# Binding a bacterial nucleotidyltransferase by its strand edge

A phenylalanine on one helix of the target, a bacterial nucleotidyltransferase family protein, stands between a hydrophobic patch and an open β-strand edge. The starting design, a 71-residue minibinder, approached it from both sides, pairing its second strand with that edge and laying its second helix across the patch. Its first helix covered the turn at the end of the target's strand.

Target sequence: MRAFAEAEVRFLVVGAYAVALHARPRATGDLDLWVEPTPENAARVMKALREFGAPLDQVTESDFSRPGTVFQLGLAPRRIDLLTRLTGLTFSEAWEDRVKARLGPCEVDFIGKSSLVKNKRATGRPRDLLDLELLEDT

Starting binder: NIFFYIFKINGLPFVFLKFQLDEDDEEEYEELQKEFDKATKELEKEYDEEEIEKFMESMILSFLAALAGLQ

Computed backbone of the complex, before any changes:
């Protein structure tokens, strides 16, 4: 019974992949994952990173137990980002309007459209305003 | 604290970056992304782009499965 020993990480797909889900598909960018910044979820994140083979010498549970840490791993043109904060809202707020969708062969949770709009308005950079146009056009 | 590493998974080099953003420091974030891109761009010169893309796709799927508890 792996389900109890392998409790799922709470995370949301955000960023370019979420924009593509809620608006028009566009060229893929980095994979941005927002993980719930709590002690319980941090332990699950560490377990997943260990299984992935990431270098854990400089990463601790406390890095993921509260908002603020950004973890990036990759080799261009591909990168995976783990975020613990998104400007404009809390994880709890975003979790409530999450939507399930397919990313490759996996069904995972995506940030909801309303929450994504909130984030883009709060950051307000030129690229974010362009994403807002796409999102509000649908 | 900023931690910047190069390590190998299956013989391929990866750039790893960890940092803390306490406030809404958009300029600092952008500068860190430029540094990340520089490091990865230099490493890519030594490797076949098609091999990297295939490997990264496999790694992304493995990582999603680990996060979802499907292993």
């Amino acid at each position: 019974m792996r389900a109890f020993a392998e409790a799922e990480v709470r995370f949301l797909v955000v960023g370019a992949y979420a924009v593509a889900l809620h608006a028009r598909p566009r060229a893929t960018g980095d994979l941005d994952l927002w993980v719930e910044p709590t002690p319980e979820n941090a332990a699950r994140v560490m377990k997943a990173l260990r299984e992935f083979g990431a270098p854990l010498d400089q990463v601790t549970e406390s890095d993921f137990s509260r908002p603020g840490t950004v973890f990036q791993l990759g080799l261009a043109p591909r990168r995976i980002d783990l975020l613990t904060r998104l400007t404009g809202l809390t994880f709890s707020e975003a979790w409530e309007d999450r939507v399930k969708a397919r990313l490759g062969p996996c069904e995972v949770d995506f940030i909801g459209k309303s929450s994504l709009v909130k984030n883009k308005r709060a950051t307000g950079r030129p690229r974010d305003l362009l994403d807002l146009e796409l999102l509000e056009d649908t | 604290n900023i931690f910047f590493y190069i390590f190998k998974i299956n013989g391929l080099p990866f750039v790893f970056l960890k940092f803390q953003l306490d406030e809404d420091d958009e300029e600092e974030y952008e500068e860190l992304q430029k540094e990340f891109d520089k490091a990865t761009k230099e490493l890519e010169k030594e490797y076949d782009e098609e091999e990297i893309e295939k490997f990264m796709e496999s790694m992304i799927l493995s990582f999603l499965a680990a996060l979802a508890g499907l292993q």

Every structure and binding effect described here was computed, and none was measured. At each step, a script mutated the running best and the variant was compared with it.

## Step 1: F36L and L64A

Computed binding went down with F36L and L64A, and the complex could no longer be placed reliably. Binder Phe36 had covered target Gln72, Leu73, Gly74 and Arg79, while binder Leu64 had nestled among target Leu31, Leu33 and Leu103. Shrinking both probably left gaps, though their separate costs are unknown.

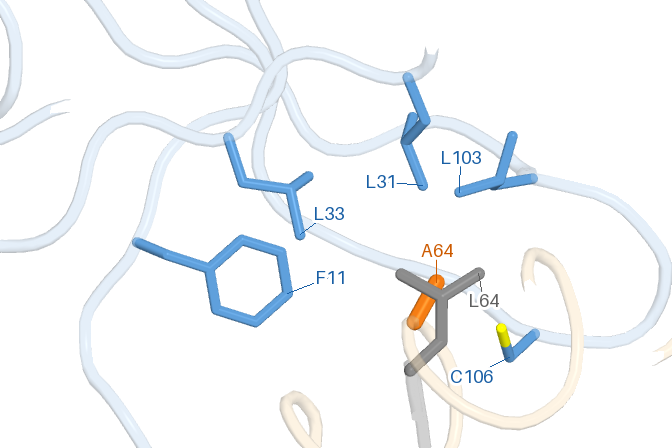
L64A near target Phe11, Leu31, Leu33 and Leu103, with the old side chain gray, the new one orange and target residues blue. In every panel, a dashed line is a polar contact in that particular model; the text goes by what most predictions agree on, which may be fewer bonds.

## Step 2: Q33N

Q33N was predicted to be tolerated. Although one methylene shorter, the new amide on the binder's first helix kept the hydrogen bonds to target Gln72 and Arg79 and also rested against the arginine. Either length apparently served, and the starting design remained the running best.

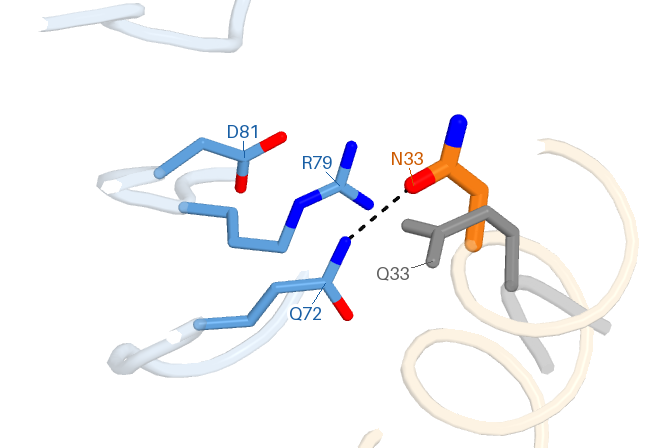
Q33N beside target Gln72, Arg79 and Asp81.

## Step 3: Y5F and E44K

Y5F with E44K ranked better and became the running best. Without its hydroxyl, binder residue 5 touched target Pro55 as well as Gln58, a plausible fit for a nonpolar ring. Binder Lys44 kept the glutamate's hydrogen bond to the backbone of target Ala76 but made less contact with that turn. Either mutation could have supplied the gain.

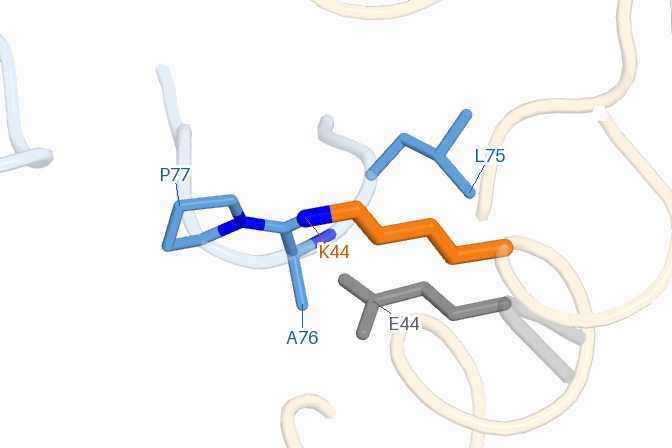
E44K beside target Leu75, Ala76 and Pro77.

## Step 4: T40I

The modelled interface deteriorated with T40I. Binder Thr40 had hydrogen-bonded to the backbone of target Ala76. Isoleucine still lay against target Leu75 and Ala76 but had no hydroxyl to offer, and binder Phe36 lost touch with target Gly74. The turn seemed to suit a smaller, polar partner.

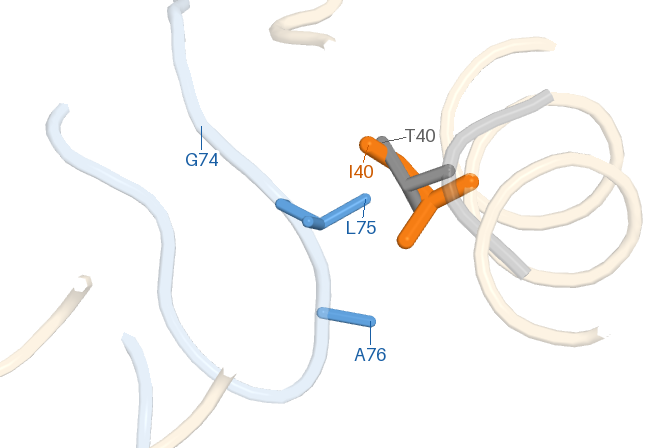
T40I beside target Gly74, Leu75 and Ala76.

## Step 5: E53A and L67Y

E53A and L67Y together were predicted to be damaging. Alanine removed the salt bridge from binder residue 53 to target Arg78. Binder Tyr67 reached target Phe11 and Val108 but gave up the leucine's side-chain contact and backbone hydrogen bond with target Val9. Its ring may have been too large there, although the lost charge could also explain the result.

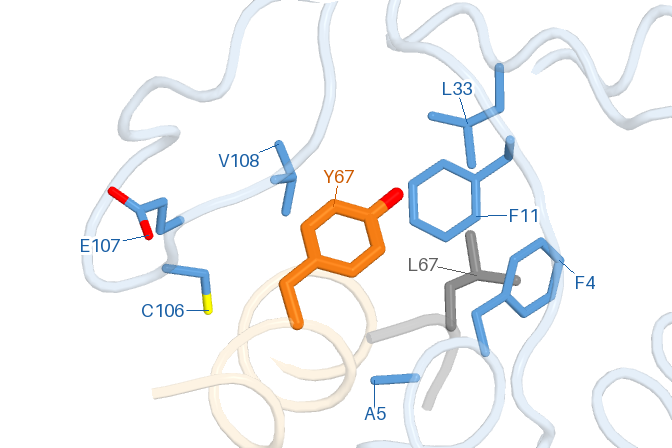
L67Y near target Phe11, Leu33 and Val108, with the old binder laid onto the new pose.

## Step 6: L17M and F19Y

L17M with F19Y left computed binding about level, and neither was kept. Both binder residues preserved their backbone hydrogen bonds, to target Gln72 and Val70 respectively. Tyr19 added a hydrogen bond to target Gln72, while Met17 lost the leucine's side-chain contact with it, so the changes may have offset each other.

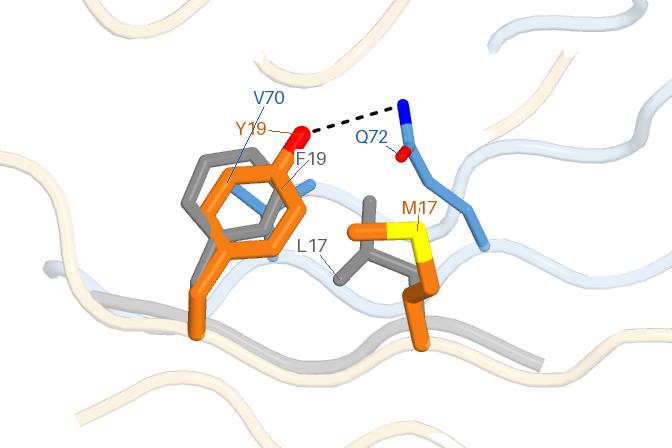
F19Y and L17M opposite target Val70 and Gln72.

## Step 7: F3Y and K44L

The ranking hardly moved with F3Y and K44L, so the running best stood. Binder residue 3 only grazed target Gln58 with either ring. Binder Leu44 traded a hydrogen bond to the backbone of target Ala76 for nonpolar contact with the same residue, suggesting that this bond was dispensable.

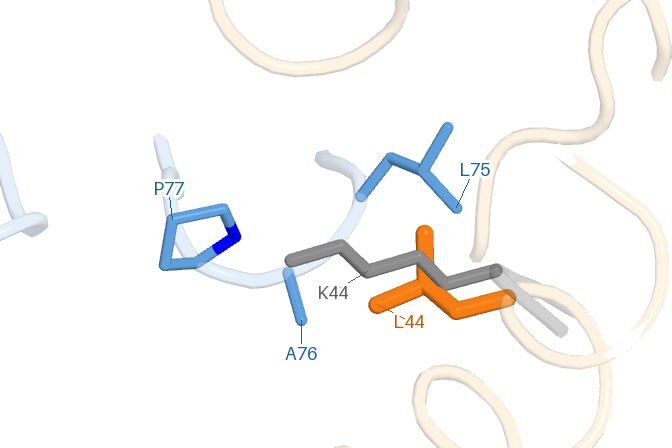
K44L beside target Leu75, Ala76 and Pro77.

## Step 8: F14Y and K44L

F14Y combined with K44L ranked worse. Binder Phe14 had lain against target Leu73 and Gly74; tyrosine kept only the glycine, and binder Leu44 now merely brushed target Ala76. Since K44L had been tolerated in the previous pairing, F14Y was the likelier cause, perhaps because its hydroxyl suited these nonpolar surroundings poorly.

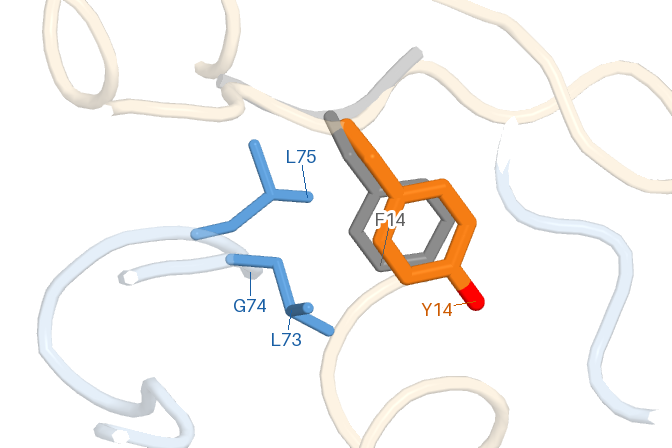
F14Y near target Leu73, Gly74 and Leu75.

## Step 9: F7I and V15N

With F7I and V15N, computed binding went down. Binder residue 7 kept its contact with target Pro55 but exchanged Ala54 for Leu73. Binder Asn15 retained the backbone hydrogen bond to target Gly74. Asparagine favors strands less than valine does and may have loosened the pairing, but the contacts singled out neither mutation.

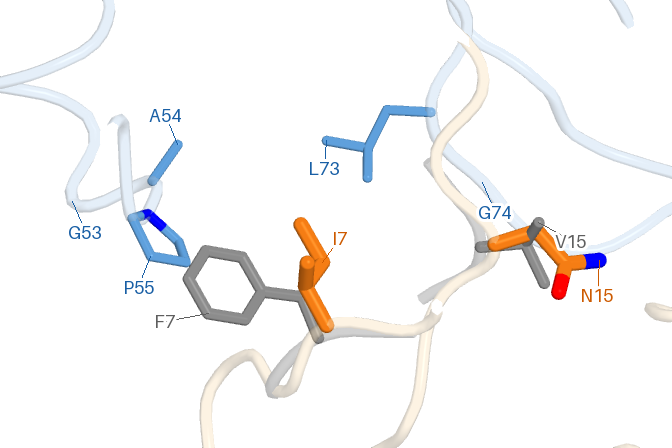
F7I and V15N near target Ala54, Pro55, Leu73 and Gly74.

## Step 10: F19L and T40L

F19L plus T40L was predicted to be severely damaging, and no dependable binding geometry emerged. Binder Phe19 had covered target Val70, and binder Thr40 had bonded to the backbone of target Ala76. Like isoleucine, leucine at position 40 added bulk and removed the hydroxyl; losing the ring at 19 may have compounded the harm.

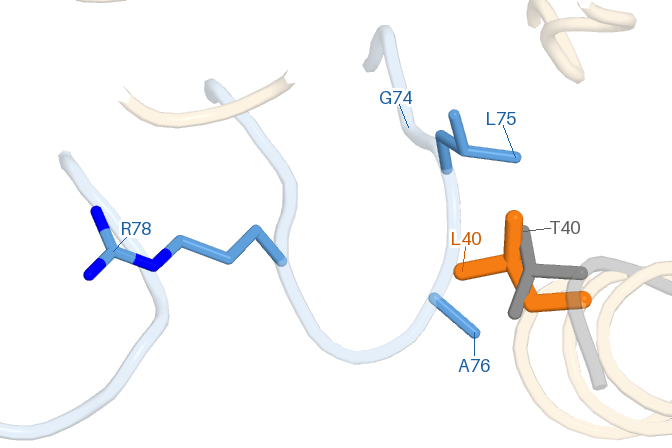
T40L near target Gly74, Leu75, Ala76 and Arg78.

## Step 11: F63V and L70M

F63V and L70M ranked about even with the running best and were not retained. Binder Phe63 had spanned target Leu33, Leu49, Phe52, Ile80 and Leu82, whereas valine reached only Phe52 and Ile80. Binder Met70 made firmer contact with target Cys106 than leucine had. That may have compensated, but the contacts did not clearly explain why so large a deletion cost so little.

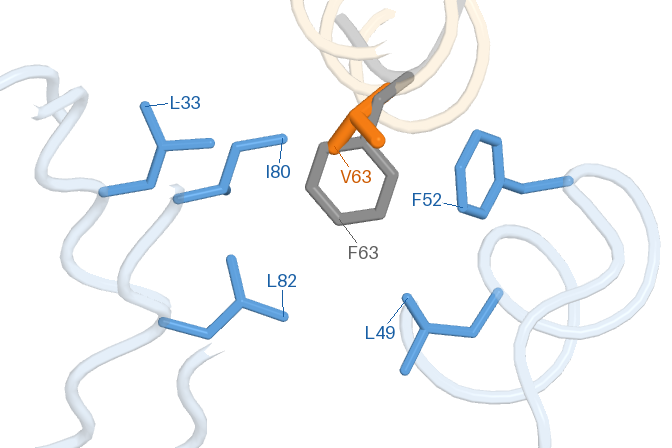
F63V among target Leu33, Leu49, Phe52, Ile80 and Leu82.

## Step 12: D22L

D22L was predicted to be neutral and was set aside. Aspartate and leucine alike only skimmed target Arg85 from this binder loop. With no salt bridge to lose and little surface to bury, the side chain's chemistry seemed to matter little.

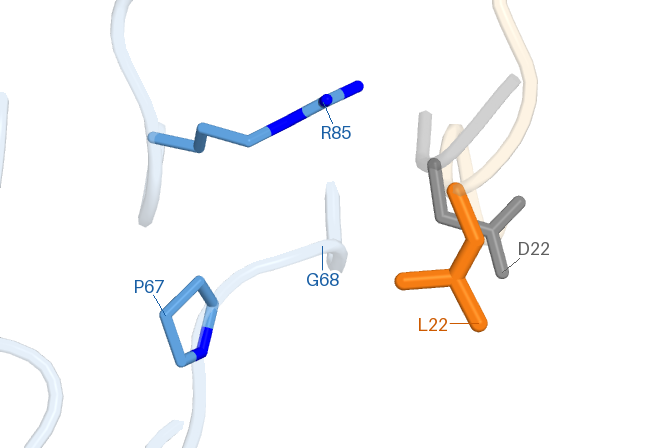
D22L near target Pro67, Gly68 and Arg85.

## Step 13: T40S

The modelled interface improved with T40S, which joined the running best. Binder Ser40 kept both the contact with target Leu75 and Ala76 and the hydrogen bond to the Ala76 backbone. Binder Phe36, a helical turn away, now reached both residues too. Removing a methyl probably let the helix settle closer, consistent with the poorer showing of isoleucine and leucine.

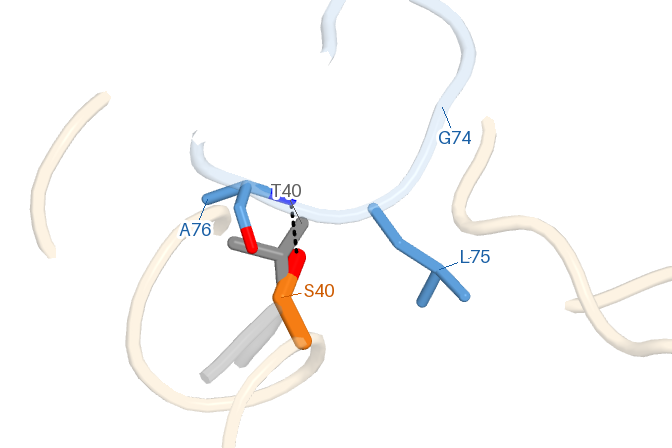
T40S beside target Gly74, Leu75 and Ala76.

## Step 14: V15M and K18R

V15M with K18R ranked worse. Binder Met15 kept its backbone bond to target Gly74 and added contact with Leu75. Binder Arg18 preserved the salt bridge to target Asp63 and touched Phe71, but lost the lysine's hydrogen bond to the backbone of target Gln58. That loss, or the removal of a strand-favoring valine, may have outweighed the added contacts.

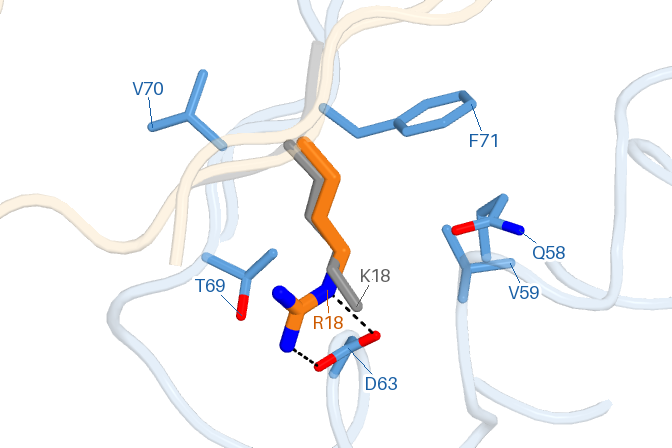
K18R near target Gln58, Asp63 and Phe71.

## Step 15: V15R and D22Q

Computed binding went down sharply with V15R and D22Q. Binder Arg15 still paired with the backbone of target Gly74, and binder Gln22 lost only a marginal contact with target Arg85, so the contacts did not account for the drop. Position 22 had already accepted leucine, which made V15R the stronger suspect, again possibly through loss of the β-branched valine.

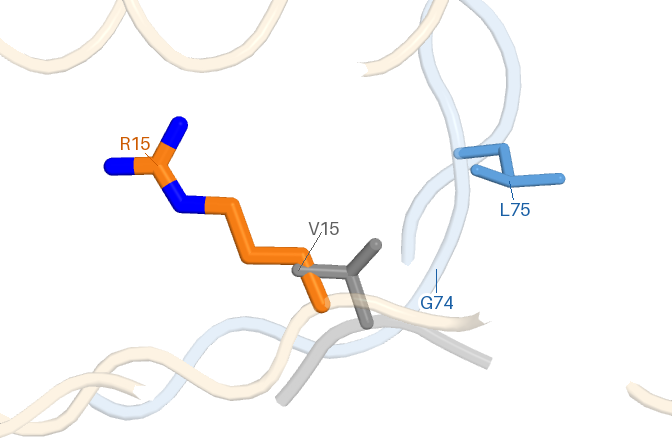
V15R beside target Gly74 and Leu75.

## Step 16: F16A and A66K

F16A with A66K was predicted to be strongly advantageous and became the running best. Binder Phe16 had touched target Val59 and Phe71; alanine kept only Phe71, which binder Phe5 now also reached, suggesting relief of crowding. Binder Ala66 had scarcely met target Ala48, whereas lysine stretched along target Glu51 and Phe52. Its long chain could cover the ring while bringing positive charge near the glutamate, although no salt bridge appeared. Neither mutation was tested alone.

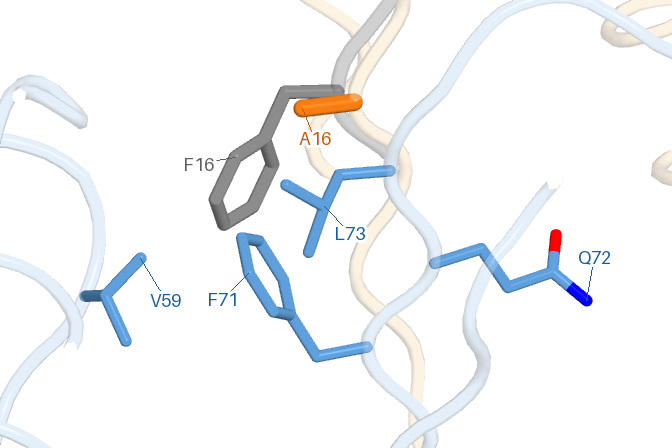
F16A near target Val59, Phe71, Gln72 and Leu73.

## Step 17: Q20R and Q71N

Q20R and Q71N produced no clear change in computed binding and were not adopted. Binder Arg20 kept the hydrogen bond to target Thr69 and added one to the backbone of Pro67, but it also lay against target Arg66, whose like charge may have cancelled the benefit. Binder residue 71 had no lasting partner in either form.

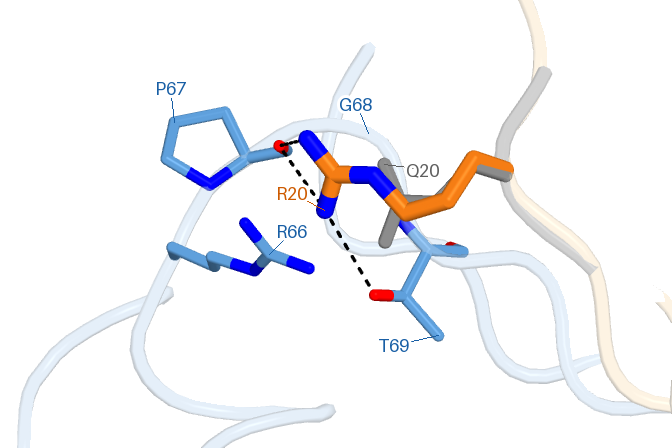
Q20R beside target Arg66, Pro67, Gly68 and Thr69.

## Step 18: F7Y and L21F

F7Y with L21F ranked far worse. Binder Tyr7 met target Ala54 and Pro55 just as phenylalanine had. Binder Phe21 kept the contacts with target Gly68 and Val70, but its backbone lost a hydrogen bond to Arg85. Elsewhere, binder Phe5 parted from target Phe71, and binder Phe14 from target Phe52. Added bulk at either position may have unsettled the fit.

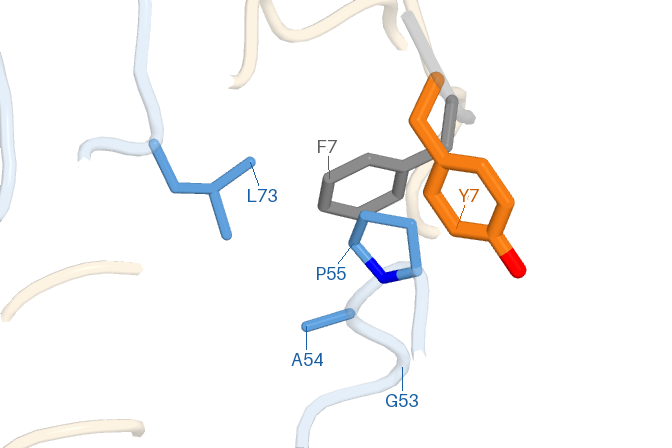
F7Y near target Gly53, Ala54, Pro55 and Leu73.

## What this target wants from a binder

The best design came from step 16 and carried Y5F, F16A, T40S, E44K and A66K. It ranked far better than the start, with a confidently predicted interface.

Final binder: NIFFFIFKINGLPFVALKFQLDEDDEEEYEELQKEFDKASKELKKEYDEEEIEKFMESMILSFLAKLAGLQ

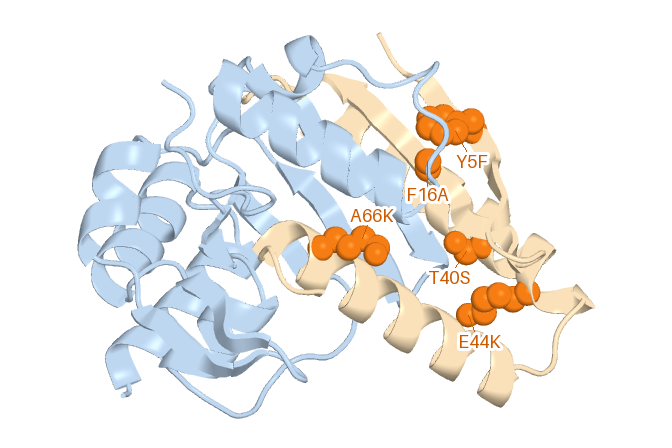
The final complex, with the target pale blue, the binder pale orange and side chains that differ from the start as orange spheres.

The predictions favor a binder strand whose residues 15, 17, 19 and 21 pair with the backbone of target Gly74, Gln72, Val70 and Gly68. Along it, they favor valine at 15, a ring at 19, and lysine at 18 to reach both target Asp63 and the Gln58 backbone. Phenylalanines at binder positions 5, 7 and 14 cover the surface from target Phe52 to Pro55.

At the target's Leu75–Ala76 turn, the clearest preference is for a small hydroxyl side chain at binder position 40, with Phe36 alongside and an amide at 33 for target Gln72 and Arg79. On the second helix, the favored design sets Phe63, Leu64 and Leu67 into the hydrophobic patch, though position 63 accepted valine when paired with L70M. The largest predicted gain combined a small residue at 16, facing target Phe71, with lysine at 66, beside target Glu51 and Phe52.

The predictions argue against a larger nonpolar side chain at binder position 40. More tentatively, because these came in pairs, they also discourage replacing Val15, shrinking Phe36 and Leu64 together, or placing tyrosine at 7, 14 or 67 or phenylalanine at 21.